# Editing a minibinder against a Sema domain-containing protein

The target was a Sema domain-containing protein from jawed vertebrates (Gnathostomata), possibly one domain of a longer chain. Its site comprised a short helix, the loops following it and several strands.

Target sequence: MRPDISEEGHISSLTMKSLTFLFFTVLSGLAAATFPDDSGPLSTGSVDYVRQSVAFVGSGPGTNPGLGESLDVQRILKVNRTLFIGSRDHLYSVDLDAPAVDEMFYNKKLTWRSNQHDIDICRMKGKNEAECRNFIKVLLKRNSSTLFICGTNAYNPVCANYTVSDCCLL

Starting binder, 69 residues: MSDDVTEFKLIKQQEIEHEGKKYLLLVFEDDDGEKITIVEPLEDNSKIPDKIPFNDKGKTRYFTLKNKN

Structure prediction before any mutation:
């Protein structure tokens, strides 16, 4: 059962299956033998960096100005002038050449939810709904037109190639 | 390879409470020390104030968000 994809991105089913093992290996290599998602960094800097940064609160086409959305951002990656933001259920792209006075606006949003079969299993194991969502934990550049992305998919990790297109909507 | 790829590491995660609502501040840093800050509500459809106060070494400072017309 495939994650739901509601944007122009597409995912190769063969690549998803062959890379599930790699997803686990990559995460294990970065942290302890467990699946570490709570090893966030300690506060190490002054707040001056906050005054120098433009925020992202999930705003883009069709969103209400001034209303926020819980994102659960996991990973970000910059490729040239595009910032990709991997979050809960979503991958955003932001054009950094667009004017950014006080916040960034996404121009594309890929929705990648956990599949229902894996959600059902996740809930039967005693996890709550929020824990059974799809958190994008791997976000890498594979080649000039493709990102490699992996999500938790309700505790059954899956990986995919996402074709990056400046013109995804014709 | 002609693409300029920059990876970021999460260096700070801080929960902020303002006017009875909770927010999450995330700071990502690249190898050159450049930072990207993300501020998100912990609940959907929460209004984001123009300024979010936070404590910096005992001093109140503000993260300023959008000022649309």

All structures and binding changes described here were computed, and none was measured. Each variant was built on the baseline, the best design up to that point, and compared with it. Edited residues belong to the binder, and the residues they touch belong to the target.

## E7V/I11V/E43M

On the binder's first strand, E7 grazed target L77 and L140, and I11 grazed P41 through T44. Loop residue E43 brushed G68 and S70. Predicted affinity fell far below the baseline. No reliable pose emerged, and such light original contacts did not explain why.

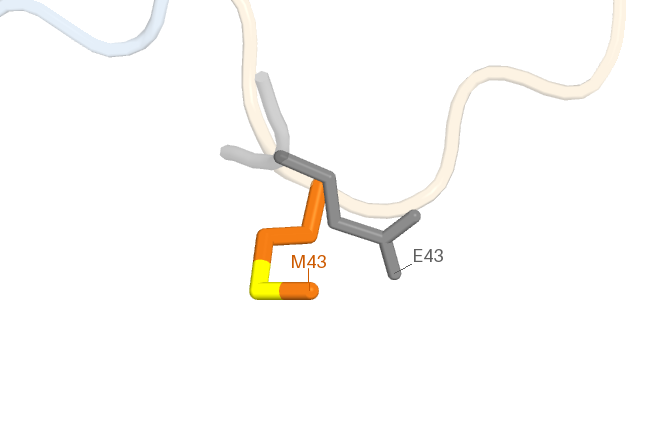
E43M in superposed designs, with old side chains gray, new ones orange and target residues blue, though none is near enough to draw here. These views use one predicted model apiece and draw its polar contacts as dashes; the text counts only contacts that most of the models share.

## F28M/T37S/K47R

Second-strand F28 rested against target V73 and I76, third-strand T37 hydrogen-bonded to S53, and loop residue K47 skimmed G66 and L67. These edits greatly weakened the modelled interaction. In a shifted pose, M28 kept only I76, while S37 traded S53 for A55 and a backbone bond to F56. Flexible methionine may have covered the hydrophobic patch less well than a ring.

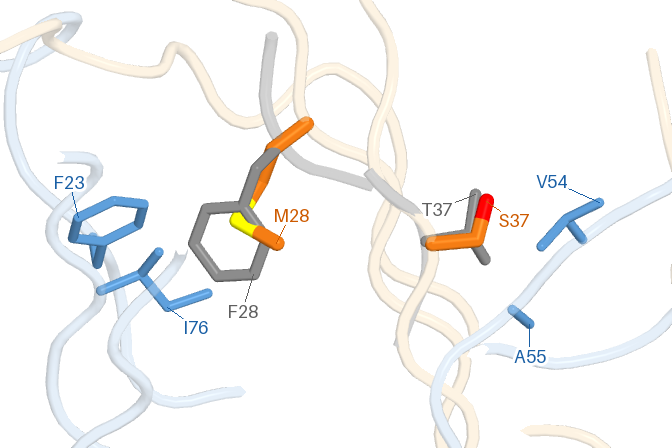
T37S and F28M with target F23, V54, A55 and I76.

## D4E/F63Y/K66L

Loop residue D4 bonded to target N80 through its backbone, fifth-strand F63 lay against A55, and loop residue K66 touched D102. Their replacement reduced predicted binding. E4 kept its bonds, as expected for backbone interactions, but Y63 only grazed R51, and L66 moved to Q52, S53 and V54. Those new contacts apparently did not offset the losses as the pose shifted.

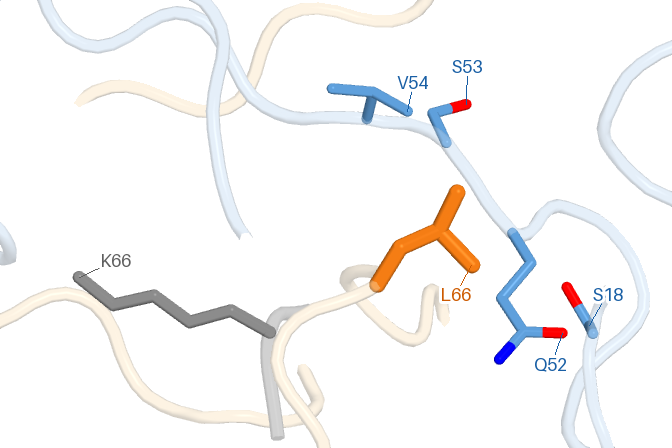
K66L with target S18, Q52, S53 and V54.

## L10M/F28I/N67K

First-strand L10 touched target P41, F28 covered V73 and I76, and loop residue N67 had no lasting partner. The substitutions compromised computed affinity. M10 moved to F35, K67 brushed D102, and I28 retained only I76. As with methionine, removing the ring coincided with losing V73, suggesting that this position needed a broad side chain.

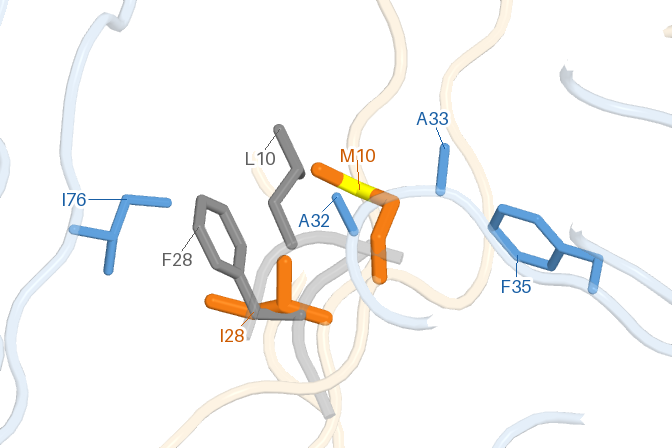
L10M and F28I with target A32, A33, F35 and I76.

## D3N/E40K/D56S

D3, near the binder's N-terminus, hydrogen-bonded to target N80 and formed a salt bridge with K141. Third-strand E40 bonded to the backbone of L71, D72 and V73, and fourth-strand D56 touched V47. After these edits, predicted binding was sharply reduced.

The pose changed, and N3 and S56 lost steady contact. K40 formed a salt bridge with D72 but lost the backbone bonds, probably because lysine cannot accept hydrogen bonds from backbone NH groups.

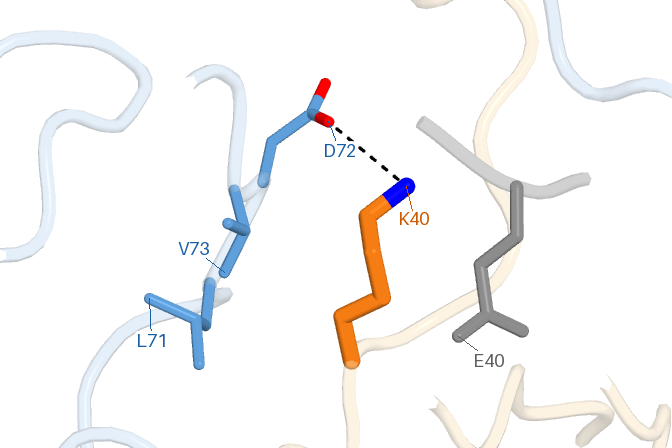
E40K with target L71, D72 and V73.

## F28W/E34M/N55I

F28 sat on target V73 and I76, while E34 and N55, on the third and fourth strands, had no stable partners. This combination appeared to boost modelled binding and became the baseline.

W28 added Q74, M34 reached L96, and I55 grazed L42. Binder F8 also gained a backbone bond to target I76, and binder D30 a salt bridge with target K78. The larger ring and the methionine plausibly buried more hydrophobic surface, though their contributions could not be separated.

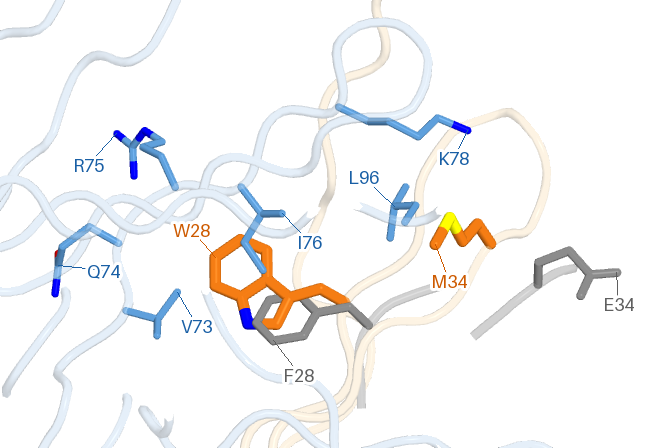
F28W and E34M with target V73, Q74, R75, I76, K78 and L96.

## V5A/E7Q/L65G

First-strand V5 nestled against target L77, V79 and K141, E7 now touched L77, and loop residue L65 made only glancing contacts. Predicted affinity was about level with the baseline, which stayed in place. A5 kept only K141, but Q7 added a hydrogen bond to the L139 backbone. The target's K141 switched its salt bridge from binder D3 to D4, so gains may have balanced losses.

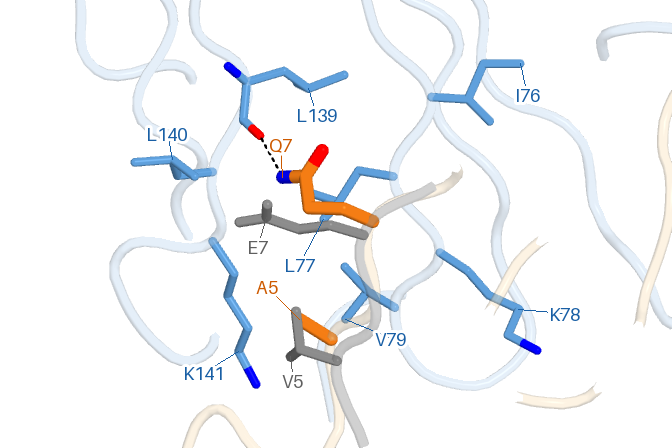
V5A and E7Q with target I76 through V79 and L139 through K141.

## W28L/I36G

W28 spanned target V73, Q74 and I76, and third-strand I36 leaned on L83. The pair drastically weakened the predicted interaction, leaving no dependable pose. Shrinking both side chains probably hollowed out the hydrophobic interface, and glycine may also have loosened the strand.

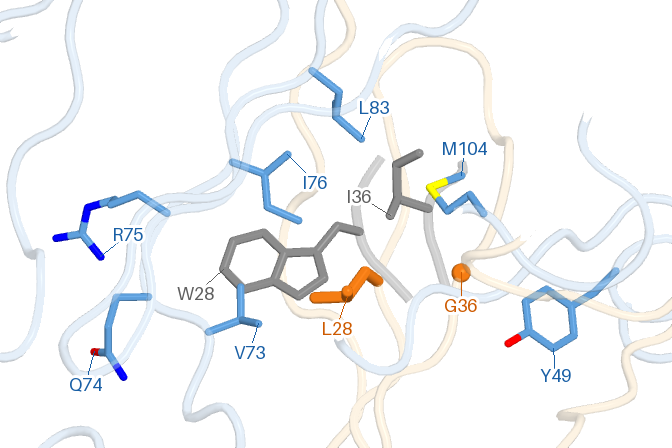
W28L and I36G with target Y49, V73 through I76, L83 and M104.

## F8Y/D30N

First-strand F8 lay against target I76, L77, K78 and L83, and second-strand D30 paired with K78. These edits left computed binding much as it was and were not kept. Y8 preserved most of the packing and the backbone bond to I76, whereas N30 only brushed K78. The salt bridge therefore seemed dispensable, at least with the ring retained.

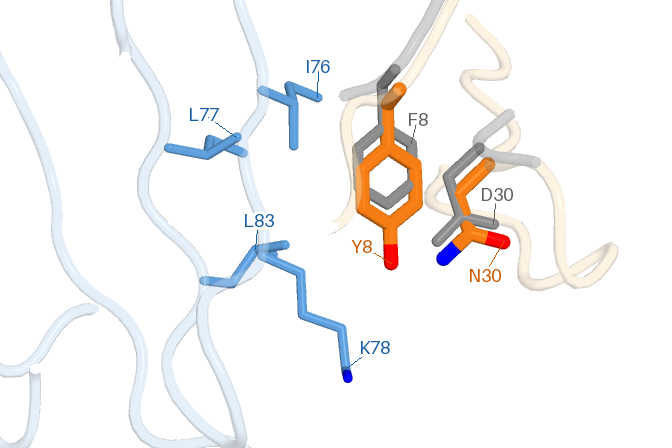
F8Y and D30N with target I76, L77, K78 and L83.

## L26Q/D50I

Neither second-strand L26 nor loop residue D50 held a steady target contact in this baseline. The substitutions raised predicted affinity and were carried forward. As the pose shifted, I50 settled against V57 and G68 and made a backbone bond with G66, while Q26 barely reached V73. Replacing a charge with a hydrophobic group beside V57 was the likelier contributor, although it was not tested alone.

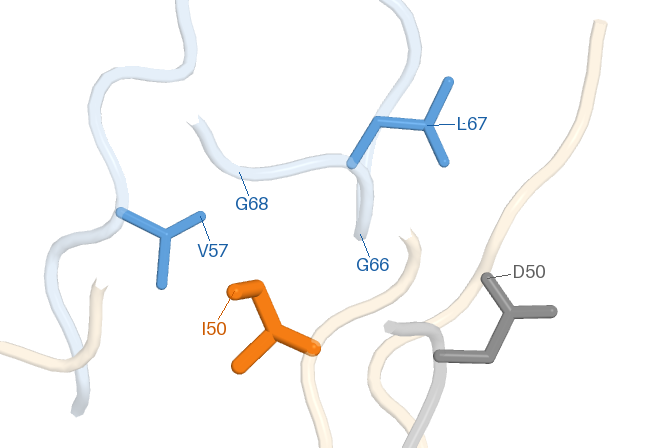
D50I with target V57, G66, L67 and G68.

## D3Q/L25F

D3 engaged target N80 and K141, and second-strand L25 touched Y49. Following these edits, modelled binding was essentially unaltered, and the baseline stood. Q3 hydrogen-bonded to K141, F25 lost contact, and binder I48 gained a backbone bond to target G66. A neutral polar group could apparently stand in for the charge here.

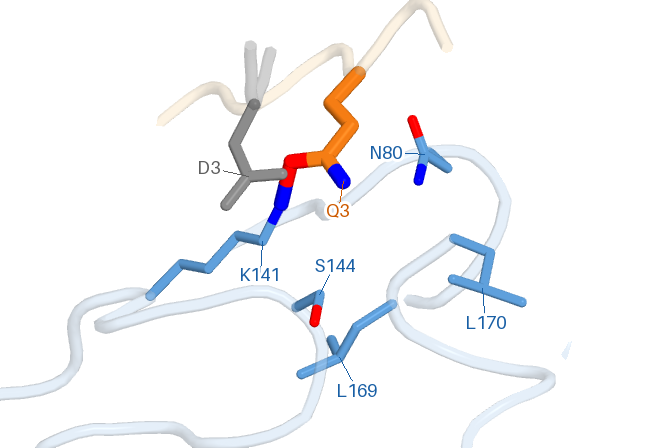
D3Q with target N80, K141, S144, L169 and L170.

## E17Y/I48S

First-strand E17 had no regular partner, and loop residue I48 made a backbone bond to target G68. The pair appeared neutral for predicted binding and was not adopted. Y17 found no partner either, and S48 merely skimmed G66, suggesting that neither position carried much of this baseline's interface.

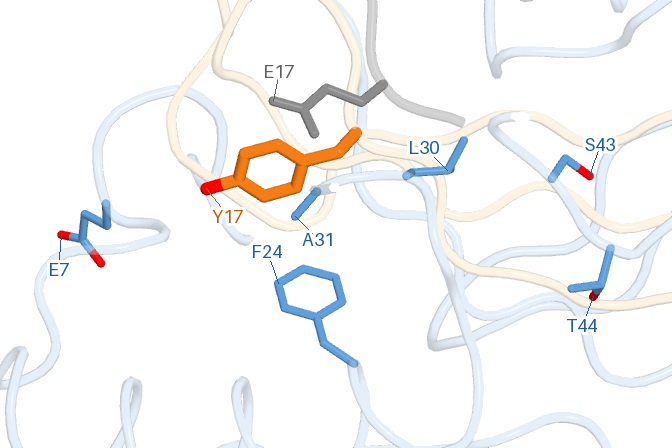
E17Y with target E7, F24, L30, A31, S43 and T44.

## P41Y/F54Y

Third-strand P41 fitted against target G68 and E69, while fourth-strand F54 grazed Y49. Computed affinity diminished relative to the baseline. Y41 lost steady contact, and Y54 touched R51. Compact, rigid proline may have suited the target's loop better than a bulky ring.

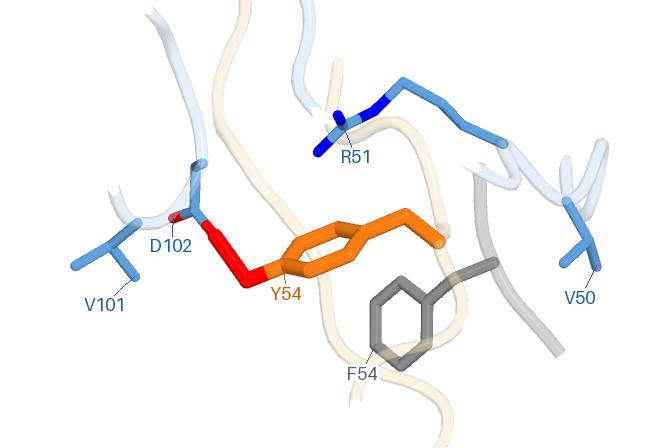
F54Y with target V50, R51, V101 and D102.

## K35P/F63K

By now, third-strand K35 only brushed target S53, and F63 only brushed D102. These edits strengthened the predicted interaction and entered the baseline.

P35 packed against Y49 and S53, and K63 hydrogen-bonded to the backbone of V50, R51 and S53. Carbonyls exposed at the end of a helix suit lysine's positive charge, which neither phenylalanine nor tyrosine could offer. Binder I11, I48 and F54 also gained packing, so lysine could not take sole credit.

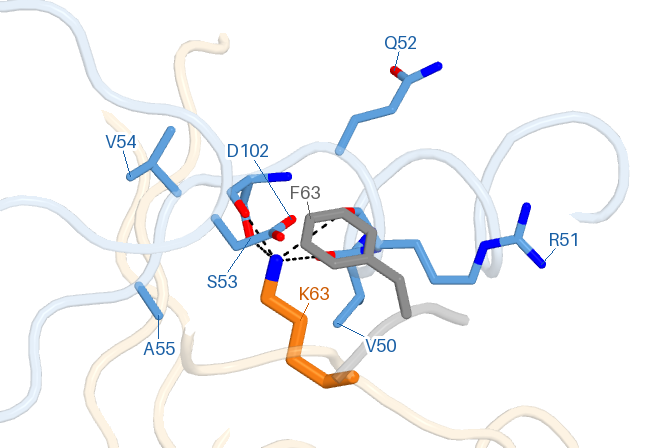
F63K with target V50 through A55 and D102.

## D3Y/I11V

D3 still held target N80 and K141, and I11 now rested on Y49. The changes reduced modelled binding. Y3 lay against K141 and L170 without polar bonds, and the shorter V11 lost Y49. Since glutamine had been tolerated at position 3 while bonding to K141, losing that polar link may have mattered more than losing the charge.

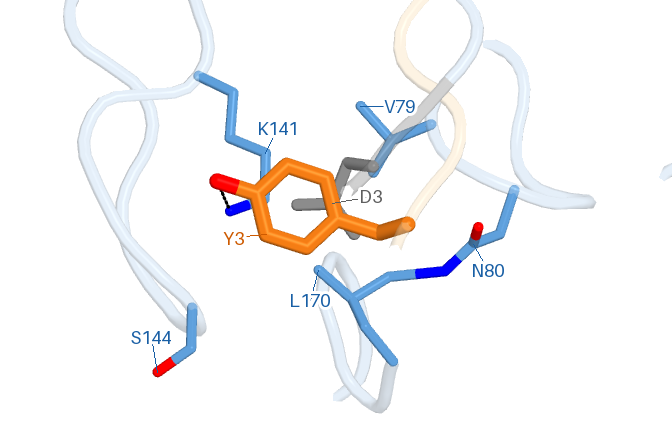
D3Y with target V79, N80, K141, S144 and L170.

## V5L/D30F/I48V

V5 contacted target L77, V79 and K141, D30 paired with K78, and I48 now packed against V57 and G68. The substitutions severely compromised predicted affinity.

L5 lost V79, F30 had no partner, and V48 exchanged its packing for a backbone bond to G68. Binder K63 also lost its bonds to target V50 and R51. All three positions had tolerated other edits, so these particular side chains or the accompanying shift in pose may have been responsible.

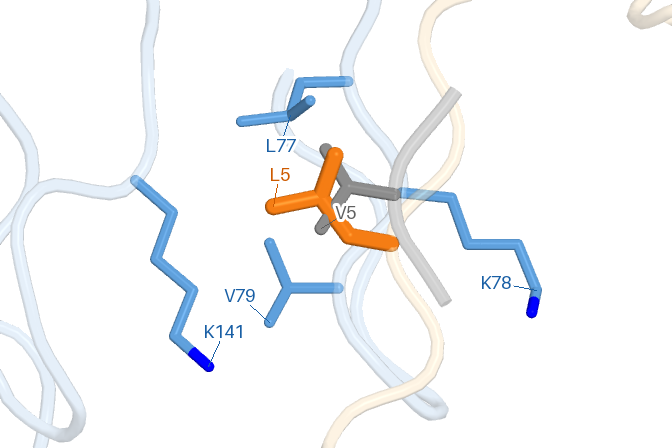
V5L with target L77, K78, V79 and K141.

## E40Q/S46H

E40 bonded to the backbone of target L71 and D72, despite lying near D72's negative charge, and loop residue S46 made a backbone bond to G68. After these edits, computed binding was lower. Q40 kept its contacts, but H46 only grazed G68, and binder I11 and P35 both left target Y49. Glutamine may have been a weaker acceptor than glutamate, or histidine may have displaced the loop.

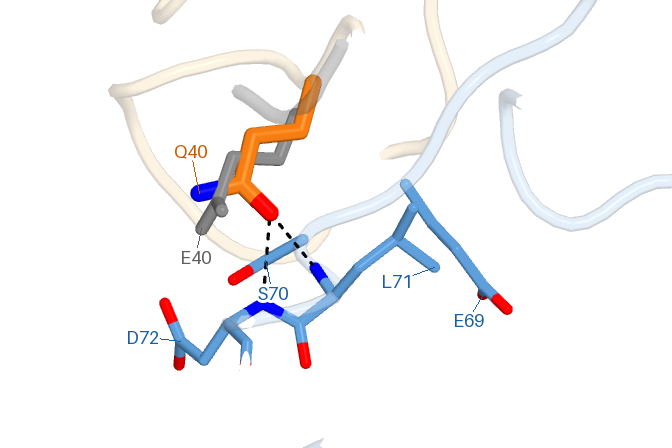
E40Q with target E69, S70, L71 and D72.

## T37Y/K47V

T37 hydrogen-bonded to target S53 and paired with the backbone of V54 and F56, while K47 skimmed G66 through G68. This variant appeared to compromise predicted binding. Y37 packed against V50, S53 and A55 but lost the bonds to S53 and V54, and V47 only brushed G66. Serine had also lost the S53 bond, suggesting that threonine's branched shape helped position its hydroxyl.

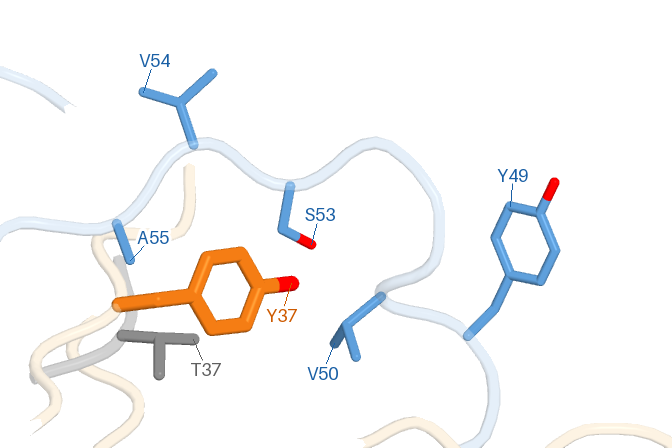
T37Y with target Y49, V50, S53, V54 and A55.

## What the target wants from a binder

The best design carried F28W/E34M/N55I, L26Q/D50I and K35P/F63K. It was predicted to bind far better than the start, with a confidently modelled interface.

Final binder: MSDDVTEFKLIKQQEIEHEGKKYLLQVWEDDDGMPITIVEPLEDNSKIPIKIPFIDKGKTRYKTLKNKN

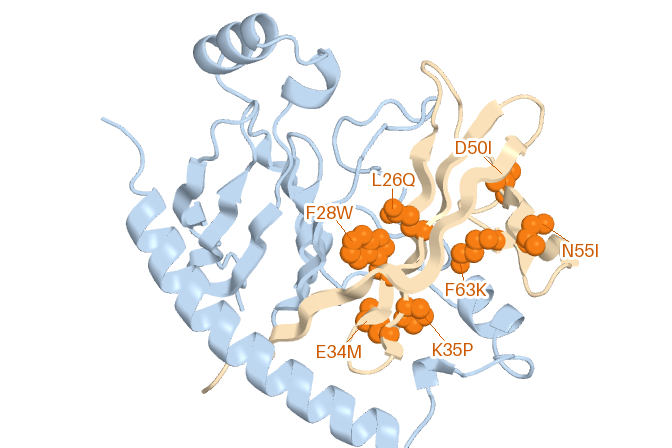
The final complex, with the target pale blue, the binder pale orange and the changed side chains as orange spheres.

The predictions favored a hydrophobic center: a large aromatic at binder position 28 over target V73 and I76, supported by an aromatic at 8 and nonpolar side chains at 34, 36 and 38. Backbone pairing flanked it, joining the binder's first strand to target I76 and K78, and its third strand to V54 and F56.

They also favored threonine at binder position 37 for target S53, glutamate at 40 for the L71 and D72 backbone, lysine at 63 for the helix end, and a polar partner for K141 at 3. Prolines suited 35 and 41. Isoleucine at 50 accompanied a gain, although its contacts did not persist in the final model.

Edits to avoid, judging from these grouped predictions, included removing the ring at binder position 28, stripping the side chain from 36, reversing the charge at 40, and placing bulky rings at 3, 30, 37 or 41.